Antibody Fv design against an exo-beta-D-glucosaminidase Ig-fold domain

A loop glutamate stood out among the many lysines and arginines of the binding site on the target, a bacterial exo-beta-D-glucosaminidase Ig-fold domain-containing protein. All structures and outcomes described here were computed, not measured, and real binding may differ.

Target sequence: MKHSRLKSSYKMKIANGRCLVDVVLKNTSRLIAFFNQLQFLNAEMQPVRPSFYTDNFFSLMPGEVKTVTIETAERNLAGGLILRIKGWNVETVTRKLK

Starting Fv: VH: QVQLQESGGGLVQPRGSLKLSCAASGFTFSDHSMNWVRQAPGKGLEWVARILNKEDNYATYYADSVRDRFTISRDDSQSMLYLQMNNLKTEDTGIYYCVRENNRDQLDYWGQGTTLTVSS VL: DIQLTQSPSSLAVSAGEKVTMNCKSSQNSLNSDDPSDPVAWYRQKPGQSPKLLIYWDDTRDSGVPDRFTGSGSGTDFTLTISSVQAEDLAVYYCKQRSESDTFGGGTKLEIK

Predicted starting complex, target first:
């Protein structure tokens, strides 16, 4: 099966001891992007818990744009907060949020 | 200790074919995406191709300059990476590096390279 | 496709001096406020293979001395060497991944 890569961007707000991240994803390919997972990881590449997602494990039609809000405790930024995007037919992407 | 050893380079005429190999050891090969990066004499680095790991179903990506001429492949049982190069051009001349990718999407270990010369 | 423009193309400094080199990306974001894809920096000493120094803009790879500092915002990225040593003689490349990987043209650092 052919793979693509989702285009992504984010905006982070910190307020009231919480970290809120709005992630924008765009499927710029001509393929359906299946079963895409967003996940917060710490610097050791381990899941950050608890984290709350407005949506997850979704598919994107060609050209579709989607925004997902992810929330965690502000203390989880210590040492770095990593966003991983992976899916069944998309290349895994990691990036440090700042 | 991680090792990547490229082989198979040589002198080839234009429109010829050649297959490069890379033997990997010292890490779990099937967990890593693998890349080829080349460097023309006296020039900078140019990414050529990537093959994803087992978890990502060995999907492949190619630079536009080599698409449809080069085929990246791997054999996880023998910890081998390959690059089949067809319809070679003089612009393909250079050192070809076998490169490991880590779980942070970074090219974190590079072999010593093997040299391809495409000349009439 | 992304283009990465590195500057200067070469420079020569004395040991102990601070060096800053730049990498500018042509990458377009989803909007004007979006961060670009992360940048990594590689060092290639004469006759050697490249070595990863910095990734995710500012994170040092394991074993990289802390005199190497990466930074960047938007489309502008820098690598700084705070006190250059003789072994830092090399060409330095930035790299950014979209669907393909793109390397900059390199900055050659010489030690006087």
């Amino acid at each position: 099966m052919k793979h693509s890569r989702l285009k992504s961007s984010y905006k982070m707000k910190i307020a009231n001891g919480r970290c809120l991240v709005d992630v924008v994803l765009k499927n710029t390919s001509r393929l359906i992007a299946f079963f895409n997972q967003l996940q917060f990881l710490n610097a050791e590449m381990q899941p950050v818990r608890p984290s709350f997602y407005t949506d997850n494990f979704f598919s994107l039609m060609p050209g579709e744009v989607k925004t997902v809000t992810i929330e965690t405790a502000e203390r989880n930024l210590a040492g770095g907060l990593i966003l991983r995007i992976k899916g069944w037919n998309v290349e895994t992407v990691t990036r440090k949020l700042k | 200790q991680v090792q990547l050893q490229e082989s198979g380079g040589g002198l080839v005429q234009p429109r010829g074919s050649l297959k490069l190999s890379c033997a990997a050891s010292g890490f779990t090969f099937s967990d890593h995406s693998m890349n080829w990066v080349r460097q023309a004499p006296g020039k900078g680095l140019e990414w050529v191709a990537r093959i994803l790991n087992k978890e990502d179903n060995y999907a492949t990506y190619y630079a536009d300059s080599v698409r449809d001429r080069f085929t990246i492949s791997r054999d996880d049982s023998q910890s081998m990476l390959y690059l089949q190069m067809n319809n070679l051009k003089t612009e393909d001349t250079g050192i070809y590096y076998c490169v490991r990718e880590n779980n942070r999407d970074q090219l974190d270990y590079w072999g010593q390279g093997t040299t391809l010369t495409v000349s009439s | 496709d992304i283009q990465l423009t590195q500057s200067p193309s070469s420079l020569a400094v004395s040991a102990g001096e601070k060096v800053t080199m730049n990498c500018k990306s042509s990458q377009n974001s989803l909007n004007s406020d979006d961060p670009s894809d992360p940048v990594a920096w590689y060092r290639q000493k004469p006759g050697q293979s490249p070595k990863l120094l910095i990734y995710w803009d500012d994170t040092r790879d394991s074993g990289v001395p802390d005199r190497f500092t990466g930074s960047g915002s938007g489309t502008d990225f820098t690598l700084t060497i705070s006190s250059v040593q003789a072994e830092d003689l090399a060409v330095y490349y930035c790299k950014q991944r979209s669907e393909s990987d793109t390397f900059g043209g390199g900055t050659k650092l010489e030690i006087k």

Numbering ran sequentially along each chain. At the start, that glutamate, target Glu91, formed salt bridges with heavy-chain Arg50 and light-chain Arg97. CDR-H3 and light-chain Trp56 lay against the target strand from Val93 to Lys96. Each step was compared with the working design, the best found up to then.

As a variant of the starting design, heavy-chain Asn57→His was predicted to be a stronger binder. The CDR-H2 asparagine had only grazed target Trp88, whereas histidine rested against target Met1. The larger ring probably filled the space beside these loop residues better. The substitution was kept.

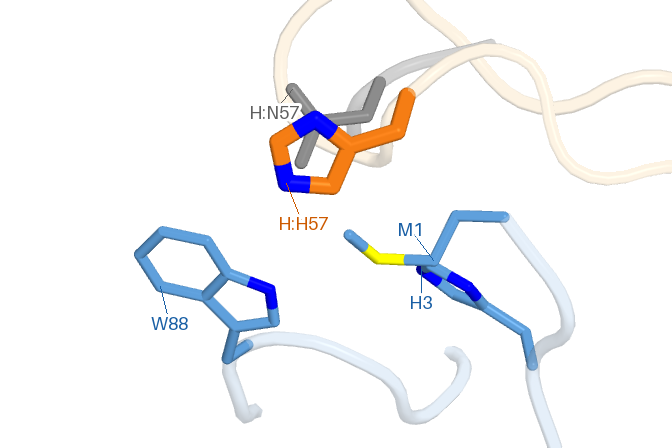
Heavy-chain Asn57→His, with the old side chain in gray, the new one in orange, and target Met1, His3 and Trp88 in blue. Here and below, any dashes link polar atoms that lie close in one sampled model; a bond that most other predictions lack is treated as absent in the text.

Introducing heavy-chain Asp105→Ser left predicted affinity about unchanged. This CDR-H3 aspartate had packed against target Val93 and Thr94 and hydrogen-bonded to the side chain and backbone of Thr94. The shorter serine only brushed target Thr92 and Thr94, and light-chain Trp56 also lost a hydrogen bond to Thr94. A new salt bridge between light-chain Asp33 and target Lys11 appeared elsewhere. Aspartate stayed.

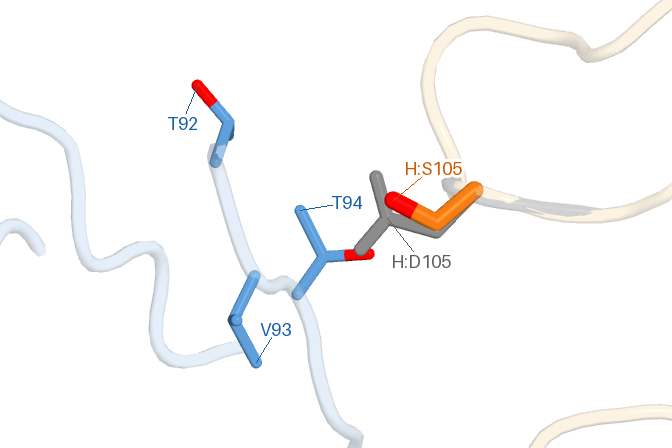
Heavy-chain Asp105→Ser beside target Thr92, Val93 and Thr94.

The next step modeled light-chain Ser98→Ala, which appeared to leave binding unaffected. Both residues at this CDR-L3 position hydrogen-bonded to target Arg5 through their backbone, so the serine hydroxyl was probably dispensable. Light-chain Trp56 picked up a contact with target Met45, to no evident benefit. Serine was retained.

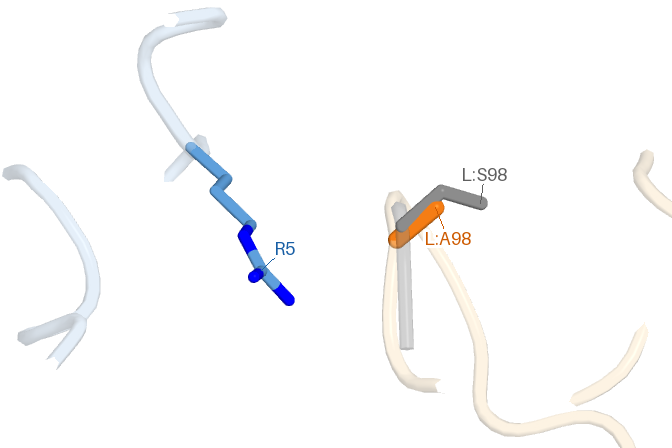
Light-chain Ser98→Ala beside target Arg5.

Light-chain Thr59→Glu was predicted to make the Fv less potent at binding than the working design. In CDR-L2, the threonine's hydrogen bond to target Lys96 gave way to packing and a salt bridge. Heavy-chain Asp56 gained a hydrogen bond to target Thr92, but light-chain Trp56 lost one to target Thr94, and heavy-chain Tyr61 left target His3. Since light-chain Asp58 already paired with the lysine, another acid may have added little beyond local repulsion. The substitution was dropped.

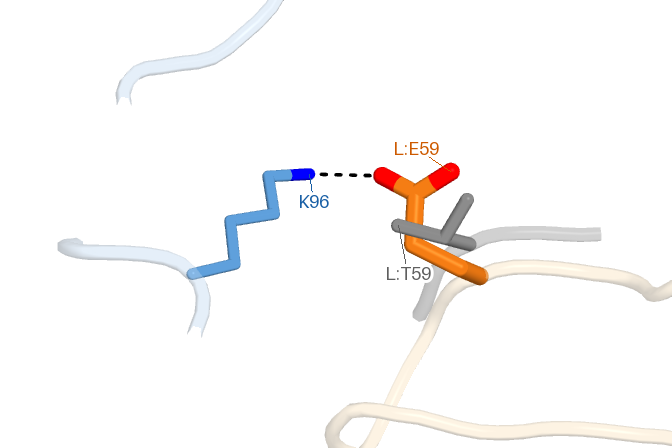
Light-chain Thr59→Glu beside target Lys96.

In the modeled complex, the heavy-chain Leu52→His variant bound about as favorably as the working design. Histidine preserved this CDR-H2 position's packing against target Glu91 and added a hydrogen bond to it, while heavy-chain Glu101 no longer sat near that like charge. These gains may have been offset by the loss of heavy-chain Asp105's contact with target Val93 and of a hydrogen bond from light-chain Trp56 to target Thr94. Leucine stayed.

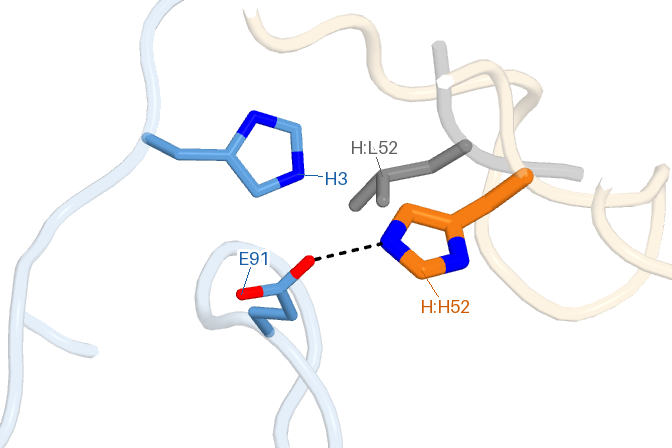
Heavy-chain Leu52→His beside target His3 and Glu91.

Under light-chain Thr59→Lys, the computed interface became much weaker. The hydrogen bond to target Lys96 was replaced by one lysine lying against another, and repulsion was a likely cause of the drop. Farther off, CDR-H2 gained contacts with target Lys86 and Thr92, while the heavy chain lost others with target His3, Val93 and Thr94. Threonine was retained.

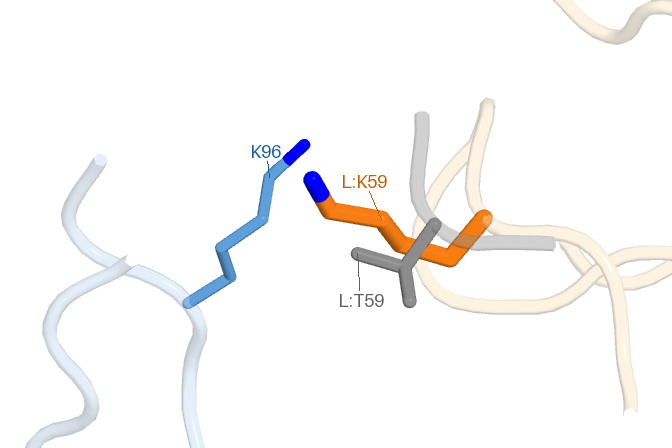
Light-chain Thr59→Lys beside target Lys96.

The light-chain Ser29→Gly variant was a stronger predicted binder than the working design. Serine in CDR-L1 had scarcely reached target Lys7, and glycine made no lasting contact. Nearby, however, light-chain Asp34 gained a salt bridge to target Lys11, although heavy-chain Tyr61 lost its contact with target His3. Glycine's backbone freedom may have let the acidic loop settle better against the basic strand. This variant became the working design.

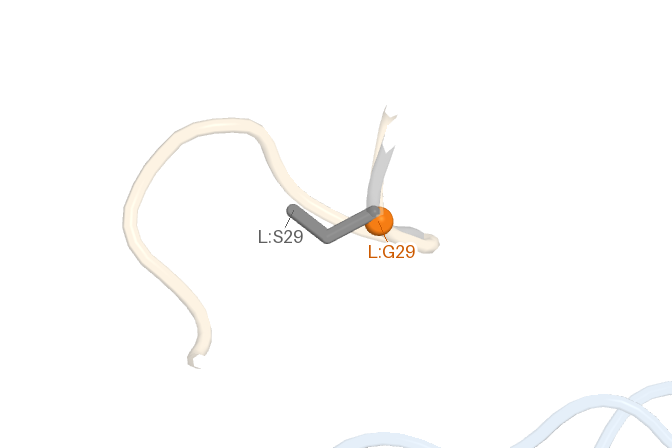
Light-chain Ser29→Gly, with no target residue near enough to be drawn.

Introducing light-chain Thr59→Asp decreased predicted affinity. Aspartate formed a salt bridge with target Lys96 in place of the threonine's hydrogen bond. Light-chain Trp56 and heavy-chain Arg104 lost their hydrogen bonds to target Thr94, and new heavy-chain contacts with target Thr92 and Met45 apparently did not compensate. Both acids and lysine had now fared worse, suggesting that this position suited an uncharged side chain. The substitution was discarded.

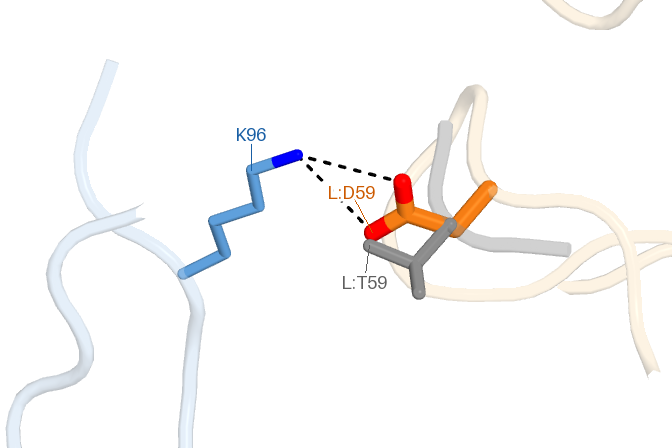
Light-chain Thr59→Asp beside target Lys96.

When heavy-chain Arg104→Glu was modeled, it appeared to impair binding severely. The CDR-H3 arginine had hydrogen-bonded to the backbone of target Ala43, lain against Met45, and used its own backbone to bond to Thr94. The variant could not be placed reliably on the target, so there were no new contacts to explain the loss. Arginine stayed.

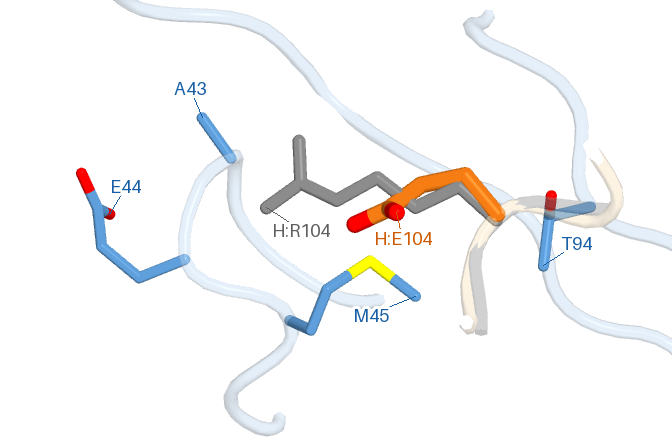
Heavy-chain Arg104→Glu laid onto the earlier design's pose, with target Ala43, Glu44, Met45 and Thr94.

Heavy-chain Arg104→Leu was expected to render the Fv far less potent at binding. Leucine still touched target Met45, but the hydrogen bonds to Ala43 and Thr94 were gone. Heavy-chain Asp105 also came away from target Val93, and light-chain Trp56 lost a hydrogen bond to target Thr94. Hydrophobic contact with the methionine was apparently insufficient, and the substitution was dropped.

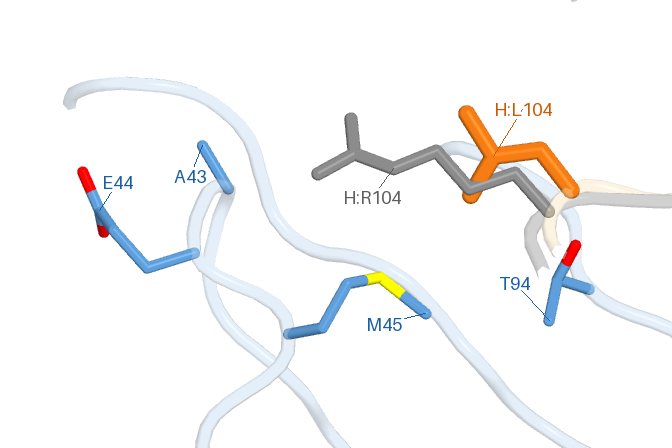
Heavy-chain Arg104→Leu beside target Ala43, Glu44, Met45 and Thr94.

In the computed complex, the light-chain Arg97→Asn variant bound far less favorably than the working design. The CDR-L3 salt bridge to target Glu91 disappeared, asparagine found no stable partner, and the Fv sat differently on the target. The long, positive side chain had probably helped fix the binding orientation. It was retained.

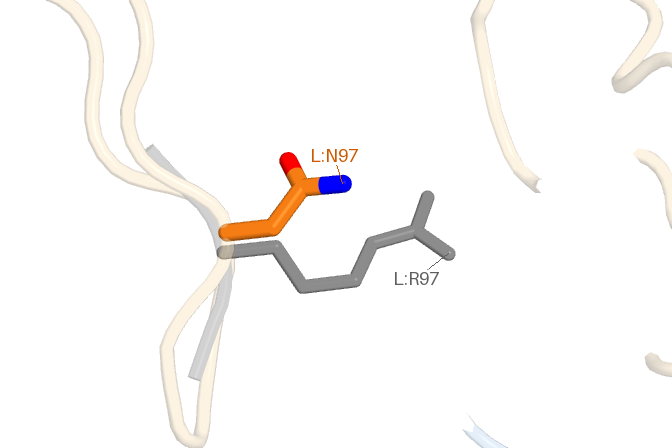
Light-chain Arg97→Asn, with the old binder laid onto the new pose and no target residue near enough to be drawn.

Under heavy-chain Asp105→Ser, now tried alongside light-chain Gly29, the predicted interface became neither clearly stronger nor weaker. Serine again traded the packing and hydrogen bonds at target Val93 and Thr94 for glancing contact with Thr92 and Thr94. No compensating contact appeared this time, suggesting that the aspartate contributed less than its interactions implied. The working design was unchanged.

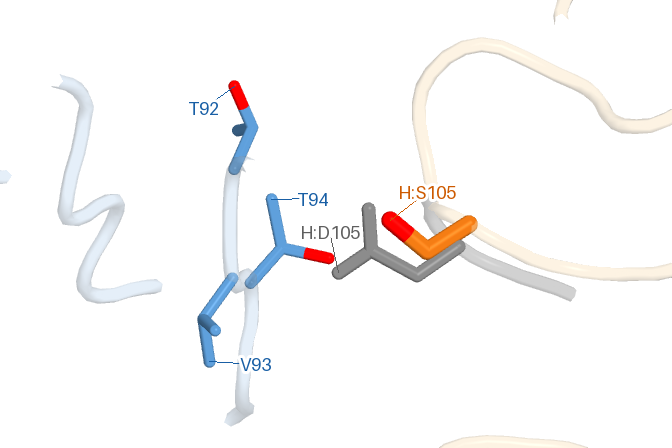
Heavy-chain Asp105→Ser with target Thr92, Val93 and Thr94.

As a variant of the working design, heavy-chain Arg104→Pro was predicted to be about as effective a binder. Proline gave up the arginine's contacts with target Ala43, Met45 and Thr94 and leaned on Thr92 instead. Heavy-chain Asp105 lost its packing against target Val93 and its hydrogen bonds to Thr94. The contacts did not explain why proline was tolerated when leucine and glutamate were not, though its rigid ring may have supported another loop shape. It was not carried forward.

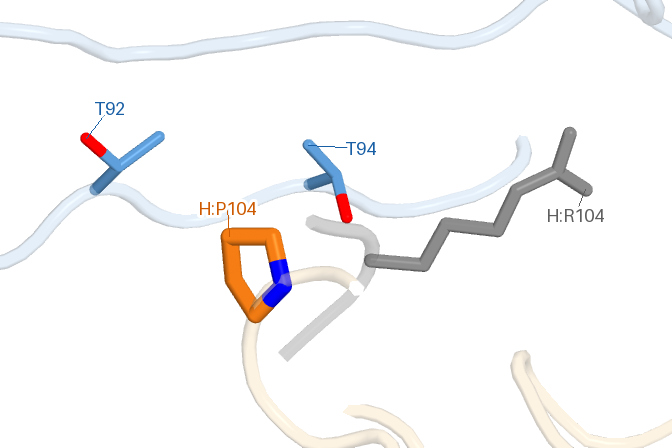
Heavy-chain Arg104→Pro beside target Thr92 and Thr94, with the old binder laid onto the new pose.

Introducing heavy-chain Asp56→Gln increased predicted affinity. This CDR-H2 position kept its backbone hydrogen bond to target His3 and added a bond to the backbone of target Thr92. Glutamine's longer reach and hydrogen-donating amide plausibly suited that stretch of main chain better than a carboxylate. The substitution was kept.

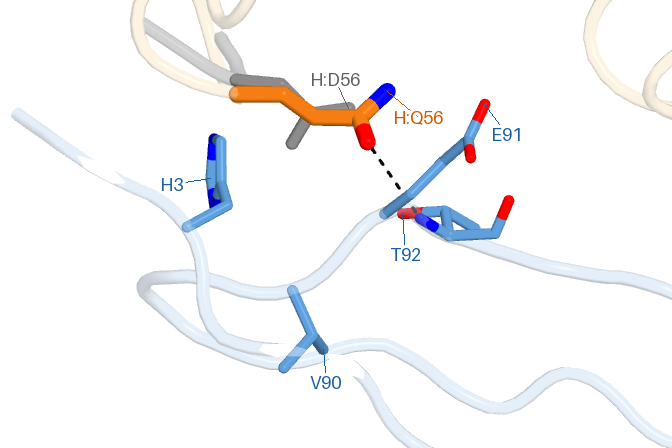
Heavy-chain Asp56→Gln beside target His3, Val90, Glu91 and Thr92.

Light-chain Ser36→Arg was then modeled and appeared to leave binding unaffected. Either residue at this CDR-L1 position bonded to target Arg95 through its backbone, and the long side chain added no contact. Serine stayed.

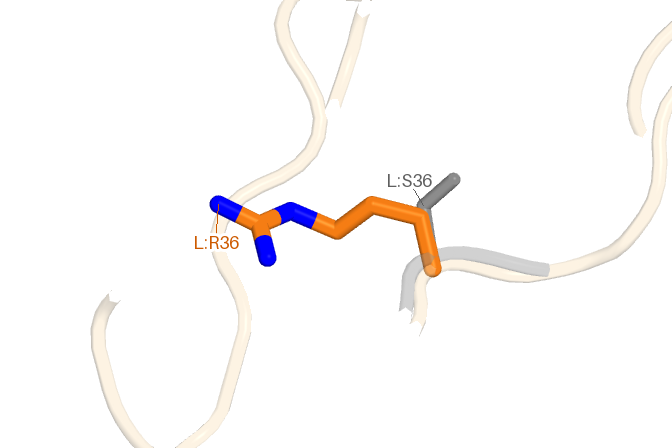
Light-chain Ser36→Arg, with no target residue near enough to be drawn.

The best design overall combined heavy-chain Asp56→Gln and Asn57→His with light-chain Ser29→Gly, and was predicted to bind far better than the start. In its confidently modeled interface, heavy-chain His57 packed against target Met1 and Trp88 and hydrogen-bonded to the tryptophan's backbone.

Final Fv: VH: QVQLQESGGGLVQPRGSLKLSCAASGFTFSDHSMNWVRQAPGKGLEWVARILNKEQHYATYYADSVRDRFTISRDDSQSMLYLQMNNLKTEDTGIYYCVRENNRDQLDYWGQGTTLTVSS VL: DIQLTQSPSSLAVSAGEKVTMNCKSSQNGLNSDDPSDPVAWYRQKPGQSPKLLIYWDDTRDSGVPDRFTGSGSGTDFTLTISSVQAEDLAVYYCKQRSESDTFGGGTKLEIK

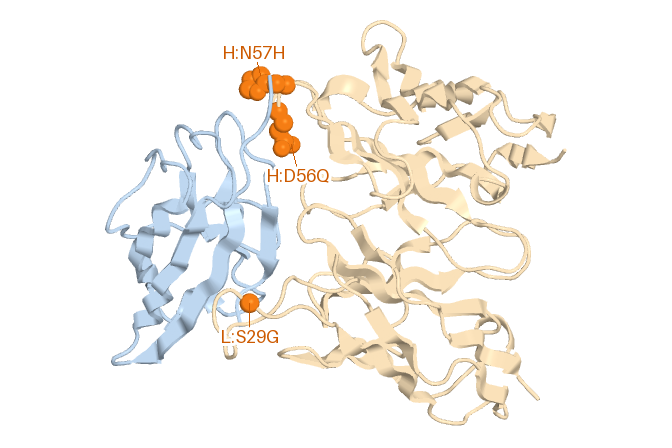
The final complex, with the target in pale blue, the Fv in pale orange and the side chains that differ from the start as orange spheres.

Taken together, the predictions favored a binder that met target Glu91 with arginines, at light-chain 97 and the untested heavy-chain 50. The favored interface also had acids facing the target's basic residues (heavy-chain 55 and light-chain 33, 34, 37, 57, 58 and 99), with light-chain Leu30 and Trp56 covering its strands, although none of these was varied. Gains came from a long neutral amide at heavy-chain 56, a polar ring at heavy-chain 57 and glycine at light-chain 29. Heavy-chain 52 and 105 and light-chain 36 and 98 tolerated the substitutions tried. Heavy-chain 104 did best with arginine or proline, and light-chain 59 with small, neutral threonine. The predictions disfavored glutamate or leucine at heavy-chain 104, asparagine at light-chain 97, and charge of either sign at light-chain 59, even when it offered a salt bridge.